The target was a bacterial protein containing a DUF433 domain. Its binding site combined a helix near the C-terminus, two loops nearer the N-terminus, and basic residues from other helices.

Target sequence: MATAIDIGTLITQSPEVCDGRPRVAGTGVTVMRIAGWHRLGSNPEEIARKTGLTLAQIHAALAYYHANQETIDSDLDHEASEYDRLANEHRPKQR

The binder was an antibody Fv, which started as: VH: EVQLVQSGAEVKKPGESLKISCKGSGYTFTDYGVGWVRQMPGKGLEWMGIIRPSDSATRYSPSFQGQVTISADKSISTAYLQWSSLKASDTAMYYCARTFGRYSLTSPFGYWGQGTLVTVSS VL: QSVLTQPPSVSGAPGQRVTISCTGSSSNIGGGFEVHWYQQLPGTAPKLLIYGDDFRLSGVPDRFSGSKSGTSASLAITGLQSEDEADYYCQSYDSSLNASVFGGGTKLTVL

Backbone model:
């Protein structure tokens, strides 16, 4: 019988994986990605279904996000900026 | 506008060395990773490795570790792919590509160079 | 043996739906690592279509979509058009290799 889970162990970082971004331990799912879905209105059950993660893992990621919101929002904003730049690259150039 | 411009096509003989280049412009070169991708004639894409130009940290696919050298000169916004001794099996198209976001082994390649065709034959 | 397995070819008639599979393992797709999709038109460099499993880039038609379940990902193309004829590649990080990998590629033929 396992003891109670230390929820602090559910989130980890590795320098070269996901640019060192926080992720659900043992997986490639980043806190940033979960936070992005949350900001777009997805509830934890939808995120769990999408990722195959447990609700404990999702809520740990959301708790981490809210505790570190400035940094993670900065990463999301940077991704949105890169999305806009790449969208401009898809426009045909005249020859 | 973000551009990656690669050096021109090369025709080489087995045993010769080669260094091809990929110059990035329209962005802060040191903020993003640059990867190299091989495509042998009629074959698929192969991830060779990636470099973070800010500190030259590199990661190679195990298939290419020890076979090529990836480097960068951040003062001229240029990444390089280098062989010390080419083989006929190195004949391929080589693309450089910049990560979509900041450097990460999990990041997609959002911007691609035009490719450098390397032909190695006797 | 590609780490990410794609069918070598798929085909469909104009207007039909086709899917392209990308099957990995617990060390990549099954571990929750994101899947990216690229289109390569004949004689051109690859182009990013979809990143992060299902985020379609602006300018990519909405008839392209991505999905992921278990150890597999899928690229779906509906309303198939002749300009969709290309090679398609999936990509993911693999934790056992500590490197990124492409799938073997799928040639899409529009009949």
């Amino acid at each position: 019988m396992a003891t109670a889970i230390d929820i602090g162990t559910l989130i980890t970082q590795s320098p070269e994986v996901c640019d060192g971004r926080p992720r659900v331990a043992g997986t490639g799912v980043t806190v940033m990605r979960i936070a992005g879905w949350h900001r777009l209105g997805s509830n934890p059950e939808e995120i769990a279904r999408k990722t195959g993660l447990t609700l404990a893992q999702i809520h740990a990621a959301l708790a981490y996000y809210h505790a570190n919101q400035e940094t993670i929002d900065s990463d999301l904003d940077h991704e949105a900026s890169e999305y806009d730049r790449l969208a401009n690259e898809h426009r045909p150039k005249q020859r | 506008e973000v551009q990656l411009v690669q050096s021109g096509a090369e025709v080489k003989k087995p045993g010769e060395s080669l260094k091809i280049s990929c110059k990035g412009s329209g962005y802060t070169f040191t903020d993003y990773g640059v990867g190299w991708v091989r495509q042998m004639p009629g074959k698929g894409l192969e991830w060779m490795g990636i470099i973070r130009p800010s500190d030259s940290a590199t990661r190679y696919s195990p298939s290419f570790q020890g076979q090529v050298t990836i480097s960068a000169d951040k003062s001229i916004s240029t990444a390089y792919l280098q062989w010390s001794s080419l083989k006929a099996s190195d004949t391929a198209m080589y693309y450089c590509a910049r990560t979509f976001g900041r450097y990460s082994l999990t990041s997609p390649f959002g911007y691609w160079g035009q490719g450098t065709l390397v032909t190695v034959s006797s | 043996q590609s780490v990410l397995t794609q069918p070598p070819s798929v085909s469909g008639a104009p207007g039909q739906r086709v899917t392209i599979s990308c099957t990995g393992s617990s060390s990549n797709i099954g571990g929750g690592f994101e899947v990216h999709w690229y289109q390569q038109l004949p004689g051109t460099a690859p182009k990013l279509l979809i990143y992060g499993d299902d985020f379609r880039l602006s300018g990519v038609p909405d008839r392209f979509s991505g999905s992921k379940s278990g150890t597999s990902a899928s690229l779906a193309i509906t309303g198939l058009q002749s300009e969709d004829e290309a090679d398609y590649y999936c990509q993911s990080y693999d934790s056992s290799l500590n490197a990124s990998v492409f799938g073997g590629g799928t040639k899409l033929t529009v009949l």

Binder residues are marked HC (heavy chain) or LC (light chain) and numbered sequentially along each chain; residues without a chain label belong to the target. All structures and binding effects here were computed, and none is an experimental result.

The first variant combined HC serine 104 to arginine, HC leucine 105 to glutamine and LC phenylalanine 33 to glutamine, and its predicted affinity was far lower than the start's. HC Ser104 had rested against Cys18 and Asp19, hydrogen bonding to the latter's backbone, while HC Leu105 grazed Glu16 and LC Phe33 covered Val17 and Gly28. The variant could not be placed reliably, and no single edit could be blamed.

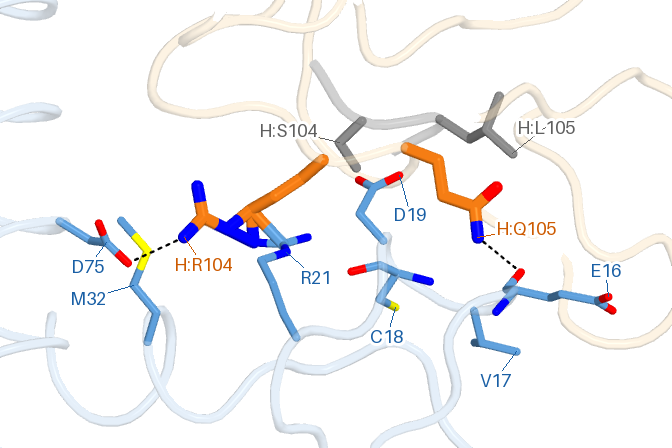
HC serine 104 to arginine and leucine 105 to glutamine near Glu16, Cys18 and Asp19, with old side chains gray, new ones orange and target residues blue. The close-ups each come from a single predicted structure, whose polar contacts are dashed; the text goes by what most predictions agree on, which may be fewer bonds.

LC leucine 57 to glutamine, in CDR-L2, scored below the start, which remained the working design. Leucine had lain against both Tyr83 and Leu86, but glutamine kept only Leu86, and neighboring LC Ser58 lost its backbone hydrogen bond to Tyr83. Heavy-chain contacts also shifted. A polar amide was probably a poor match for this hydrophobic patch.

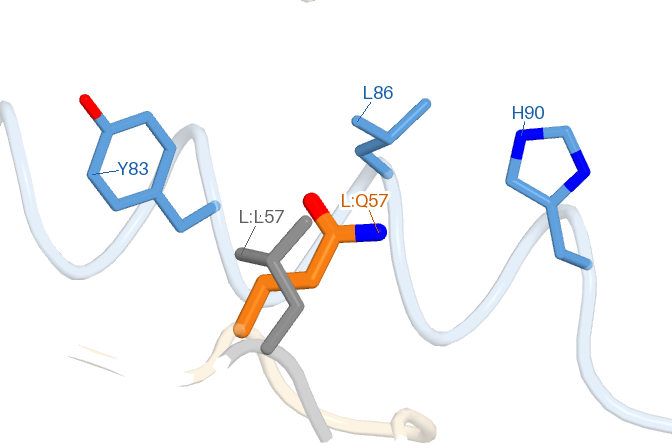
LC leucine 57 to glutamine, beside Tyr83 and Leu86.

Changing LC tyrosine 51 to asparagine, in the framework, made the modelled interaction weaker. Asparagine still touched Tyr83 and even hydrogen bonded to it, but the backbones of LC Arg56 and LC Ser58 lost their bonds to that residue. The larger ring may have held Tyr83 in position for them.

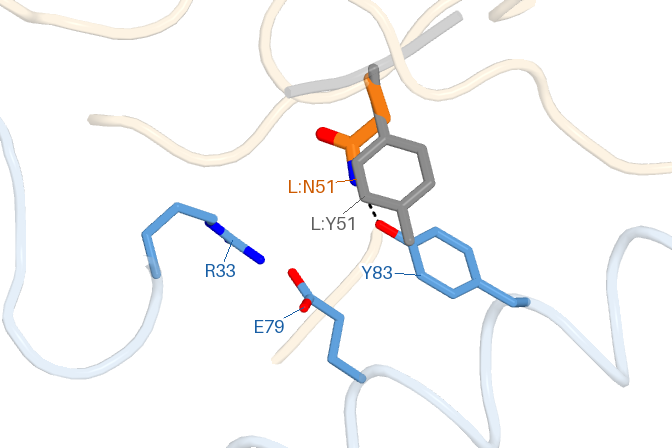
LC tyrosine 51 to asparagine, with Arg33, Glu79 and Tyr83.

HC leucine 105 to phenylalanine ranked about level with the working design and was not kept. This CDR-H3 side chain went from brushing Glu16 to brushing Asp19, so the ring found little to bury against. A new hydrogen bond from LC Tyr93 to the Glu16 backbone brought no evident benefit.

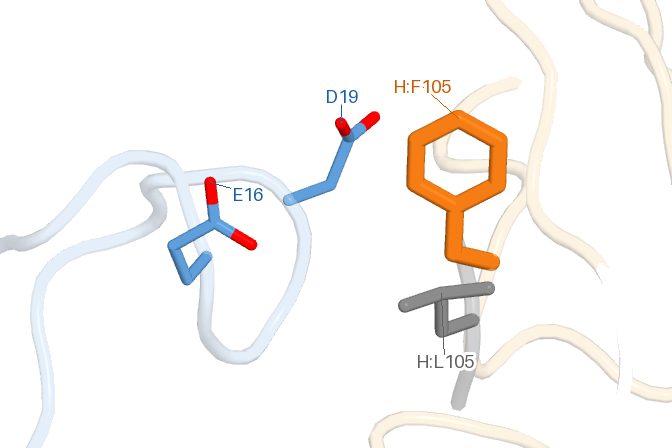
HC leucine 105 to phenylalanine, near Glu16 and Asp19.

LC glycine 32 to asparagine came out behind in the prediction. Glycine, in CDR-L1, had only skimmed Gly28 and Val29, whereas asparagine pressed on Val29 and hydrogen bonded to the backbone of Thr51. Those added contacts did not explain the loss; perhaps the loop needed glycine's small size or backbone freedom.

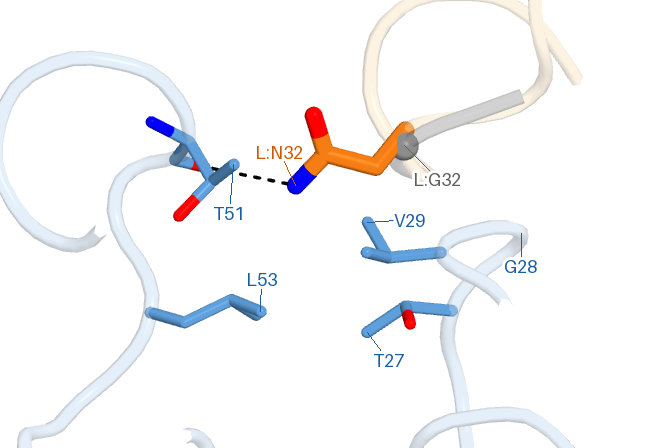
LC glycine 32 to asparagine, with Gly28, Val29 and Thr51.

With HC arginine 98 to lysine, predicted affinity was essentially unchanged, and arginine stayed. Both residues formed a salt bridge from the base of CDR-H3 to Glu82. Lysine avoided arginine's close approach to the like-charged Arg85, to no apparent advantage.

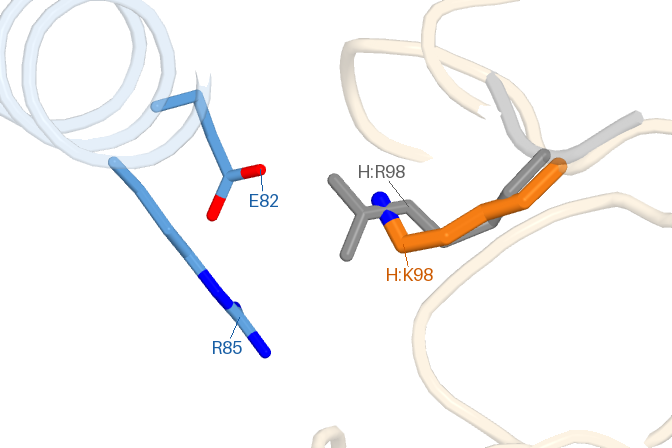
HC arginine 98 to lysine, beside Glu82 and Arg85.

HC glycine 110 to alanine scored above the start and became the working design. Glycine had hardly reached Leu86, but alanine's methyl group settled against it, and HC Phe100 gained contact with Glu79. The methyl probably filled a small hydrophobic gap between CDR-H3 and the helix.

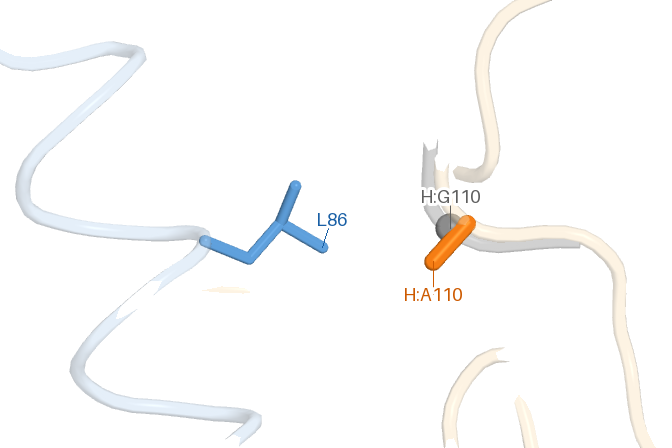
HC glycine 110 to alanine, next to Leu86.

A variant carrying HC tyrosine 32 to phenylalanine, HC leucine 105 to phenylalanine and LC glycine 32 to isoleucine ranked far lower than the working design. It gave no dependable bound structure. The HC 105 edit had been neutral alone, so suspicion fell on losing the HC Tyr32 hydrogen bond to Glu82, on adding bulk beside Gly28 and Val29, or on both.

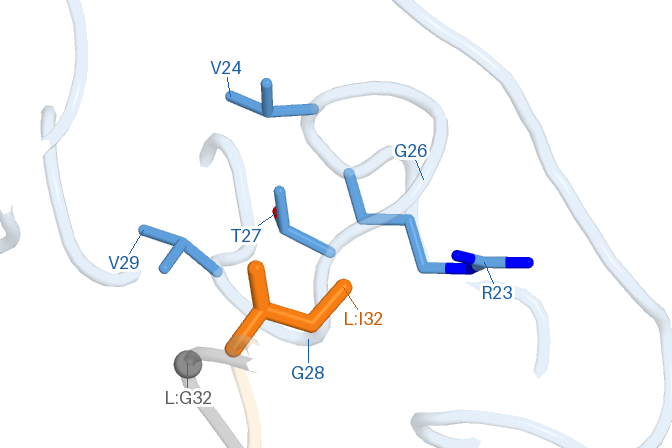
LC glycine 32 to isoleucine, laid onto the earlier design's pose near Thr27, Gly28 and Val29.

Together, HC tyrosine 103 to asparagine, LC glycine 32 to leucine and LC glutamate 34 to aspartate made the modelled interaction much weaker. HC 103 stayed at the fringe near Asp19, LC Asp34 preserved the salt bridge to Arg33, and LC Leu32 gained packing against Thr27, Val29 and Leu53. The contacts offered no clear cause. The result fit a preference for glycine at LC 32 without isolating it.

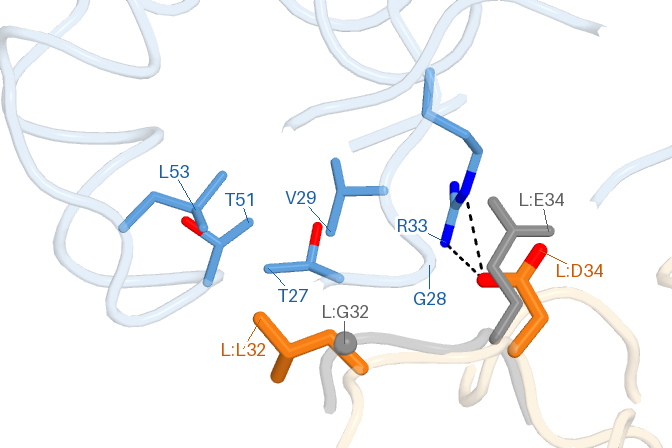
LC glycine 32 to leucine and glutamate 34 to aspartate, with Thr27, Val29, Arg33 and Leu53.

LC phenylalanine 33 to glutamine, this time alone, came out far behind in the prediction. The ring had lain against Gly28, and without it no reliable binding position emerged. Glycine leaves the target's backbone exposed, which probably suited a flat aromatic face better than a flexible amide. This edit could have been enough to sink the first variant.

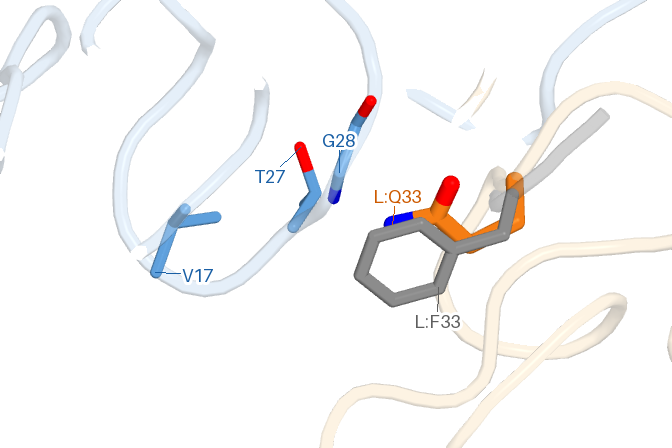
LC phenylalanine 33 to glutamine, near Val17, Thr27 and Gly28.

For LC phenylalanine 55 to isoleucine, predicted affinity was higher, and the edit joined HC Ala110 in the working design. Phenylalanine had leaned on Arg33, whereas isoleucine met Tyr83, and LC Tyr51 gained a hydrogen bond to Glu79. The smaller, branched side chain seemingly let CDR-L2 fit the helix more closely.

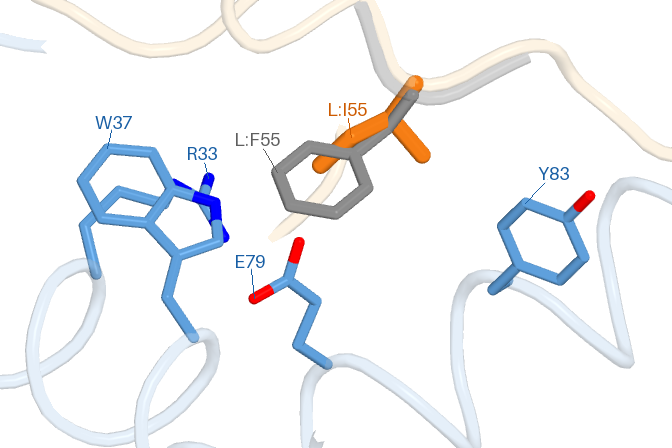
LC phenylalanine 55 to isoleucine, with Arg33, Glu79 and Tyr83.

LC tyrosine 93 to phenylalanine scored about the same as the working design and was set aside. Either ring packed from CDR-L3 onto Val17, suggesting that the hydroxyl was dispensable. HC Arg102 lost a salt bridge to Asp19 without noticeable cost.

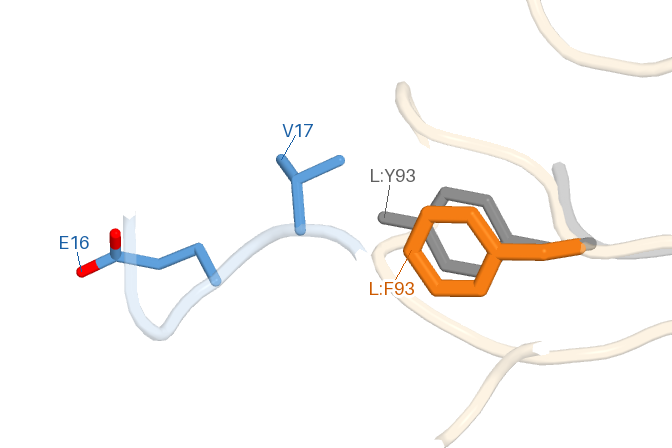
LC tyrosine 93 to phenylalanine, beside Glu16 and Val17.

HC tyrosine 103 to histidine left the ranking much as it was and was not carried forward. Tyrosine had made glancing contact with Glu16 and Asp19, and histidine only with Asp19, so neither appeared to contribute much.

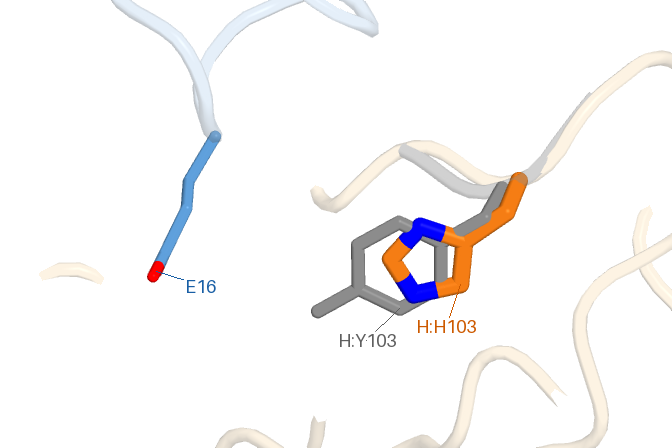
HC tyrosine 103 to histidine, near Glu16.

LC aspartate 54 to glycine ranked lower than the working design. Aspartate had formed a salt bridge with Lys50, while glycine made no consistent contact. Losing that charge pair was the simplest explanation.

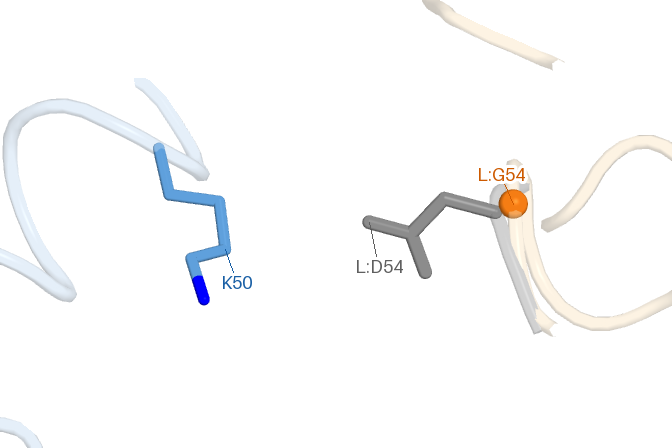
LC aspartate 54 to glycine, next to Lys50.

HC tyrosine 32 to arginine, in CDR-H1, scored far below the working design. Tyrosine's packing and hydrogen bond with Glu82 gave way to a salt bridge, but the new positive charge sat close to Arg85. Other contacts rearranged, and the bond from LC Tyr51 to Glu79 disappeared. With HC Arg98 already paired to Glu82, another cation probably cost more than it offered.

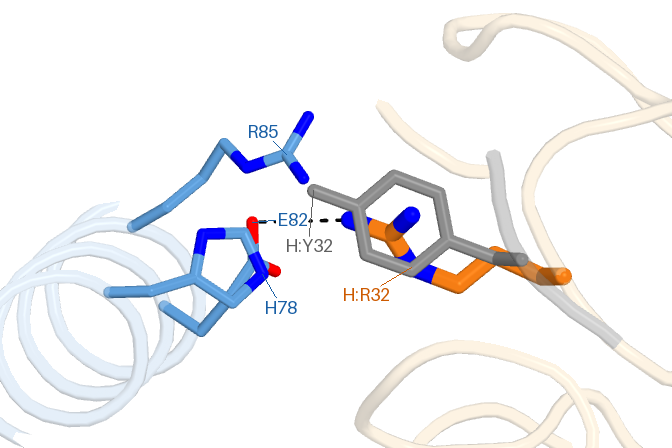
HC tyrosine 32 to arginine, with His78, Glu82 and Arg85.

Combining HC serine 107 to glycine, LC tyrosine 93 to phenylalanine and LC asparagine 98 to leucine made the modelled interaction stronger, and all three were kept. LC Leu98 rested against Glu16, where asparagine had made no lasting contact, LC Phe93 stayed on Val17, and HC 107 came within grazing distance of Asp19. HC Ser104 and HC Arg102 gained hydrogen bonds to Asp19 and His78 respectively, while salt bridges to Glu16 and Asp19 were lost, as was an unfavorable approach of HC Arg102 to Arg21. The LC 93 edit had been neutral alone, which pointed toward the other two or the combination.

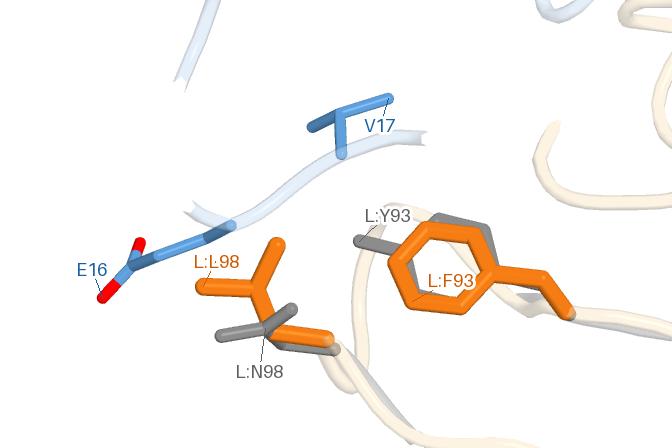
LC tyrosine 93 to phenylalanine and asparagine 98 to leucine, beside Glu16 and Val17.

That variant was the best overall, with a predicted affinity far higher than the start's and a confidently modelled interface. It carried HC Gly107, HC Ala110, LC Ile55, LC Phe93 and LC Leu98.

Final sequence: VH: EVQLVQSGAEVKKPGESLKISCKGSGYTFTDYGVGWVRQMPGKGLEWMGIIRPSDSATRYSPSFQGQVTISADKSISTAYLQWSSLKASDTAMYYCARTFGRYSLTGPFAYWGQGTLVTVSS VL: QSVLTQPPSVSGAPGQRVTISCTGSSSNIGGGFEVHWYQQLPGTAPKLLIYGDDIRLSGVPDRFSGSKSGTSASLAITGLQSEDEADYYCQSFDSSLLASVFGGGTKLTVL

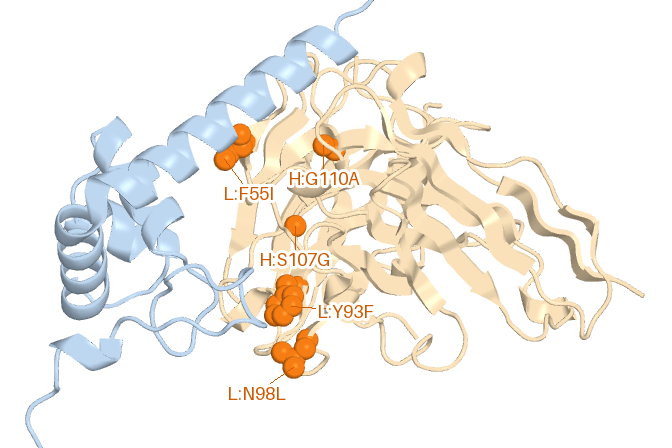
The whole final complex, with the target pale blue, the binder pale orange and side chains that differ from the start shown as orange spheres.

Overall, the predictions favored a close hydrophobic fit around Tyr83 and Leu86, supplied by rings at HC 100, HC 111 and LC 51, aliphatic side chains at LC 55 and LC 57, and a methyl at HC 110. On the target's loops, they favored phenylalanine at LC 33, glycine at LC 32 and either aromatic ring at LC 93, with LC Leu98 and HC Gly107 supported only in combination. The preferred polar partners were an acid at LC 54 for Lys50, and a base at HC 98 plus tyrosine at HC 32 for Glu82. The edits to avoid were polar amides in place of the packing residues at LC 33, LC 51 or LC 57, added bulk at LC 32, and extra positive charge beside Arg85.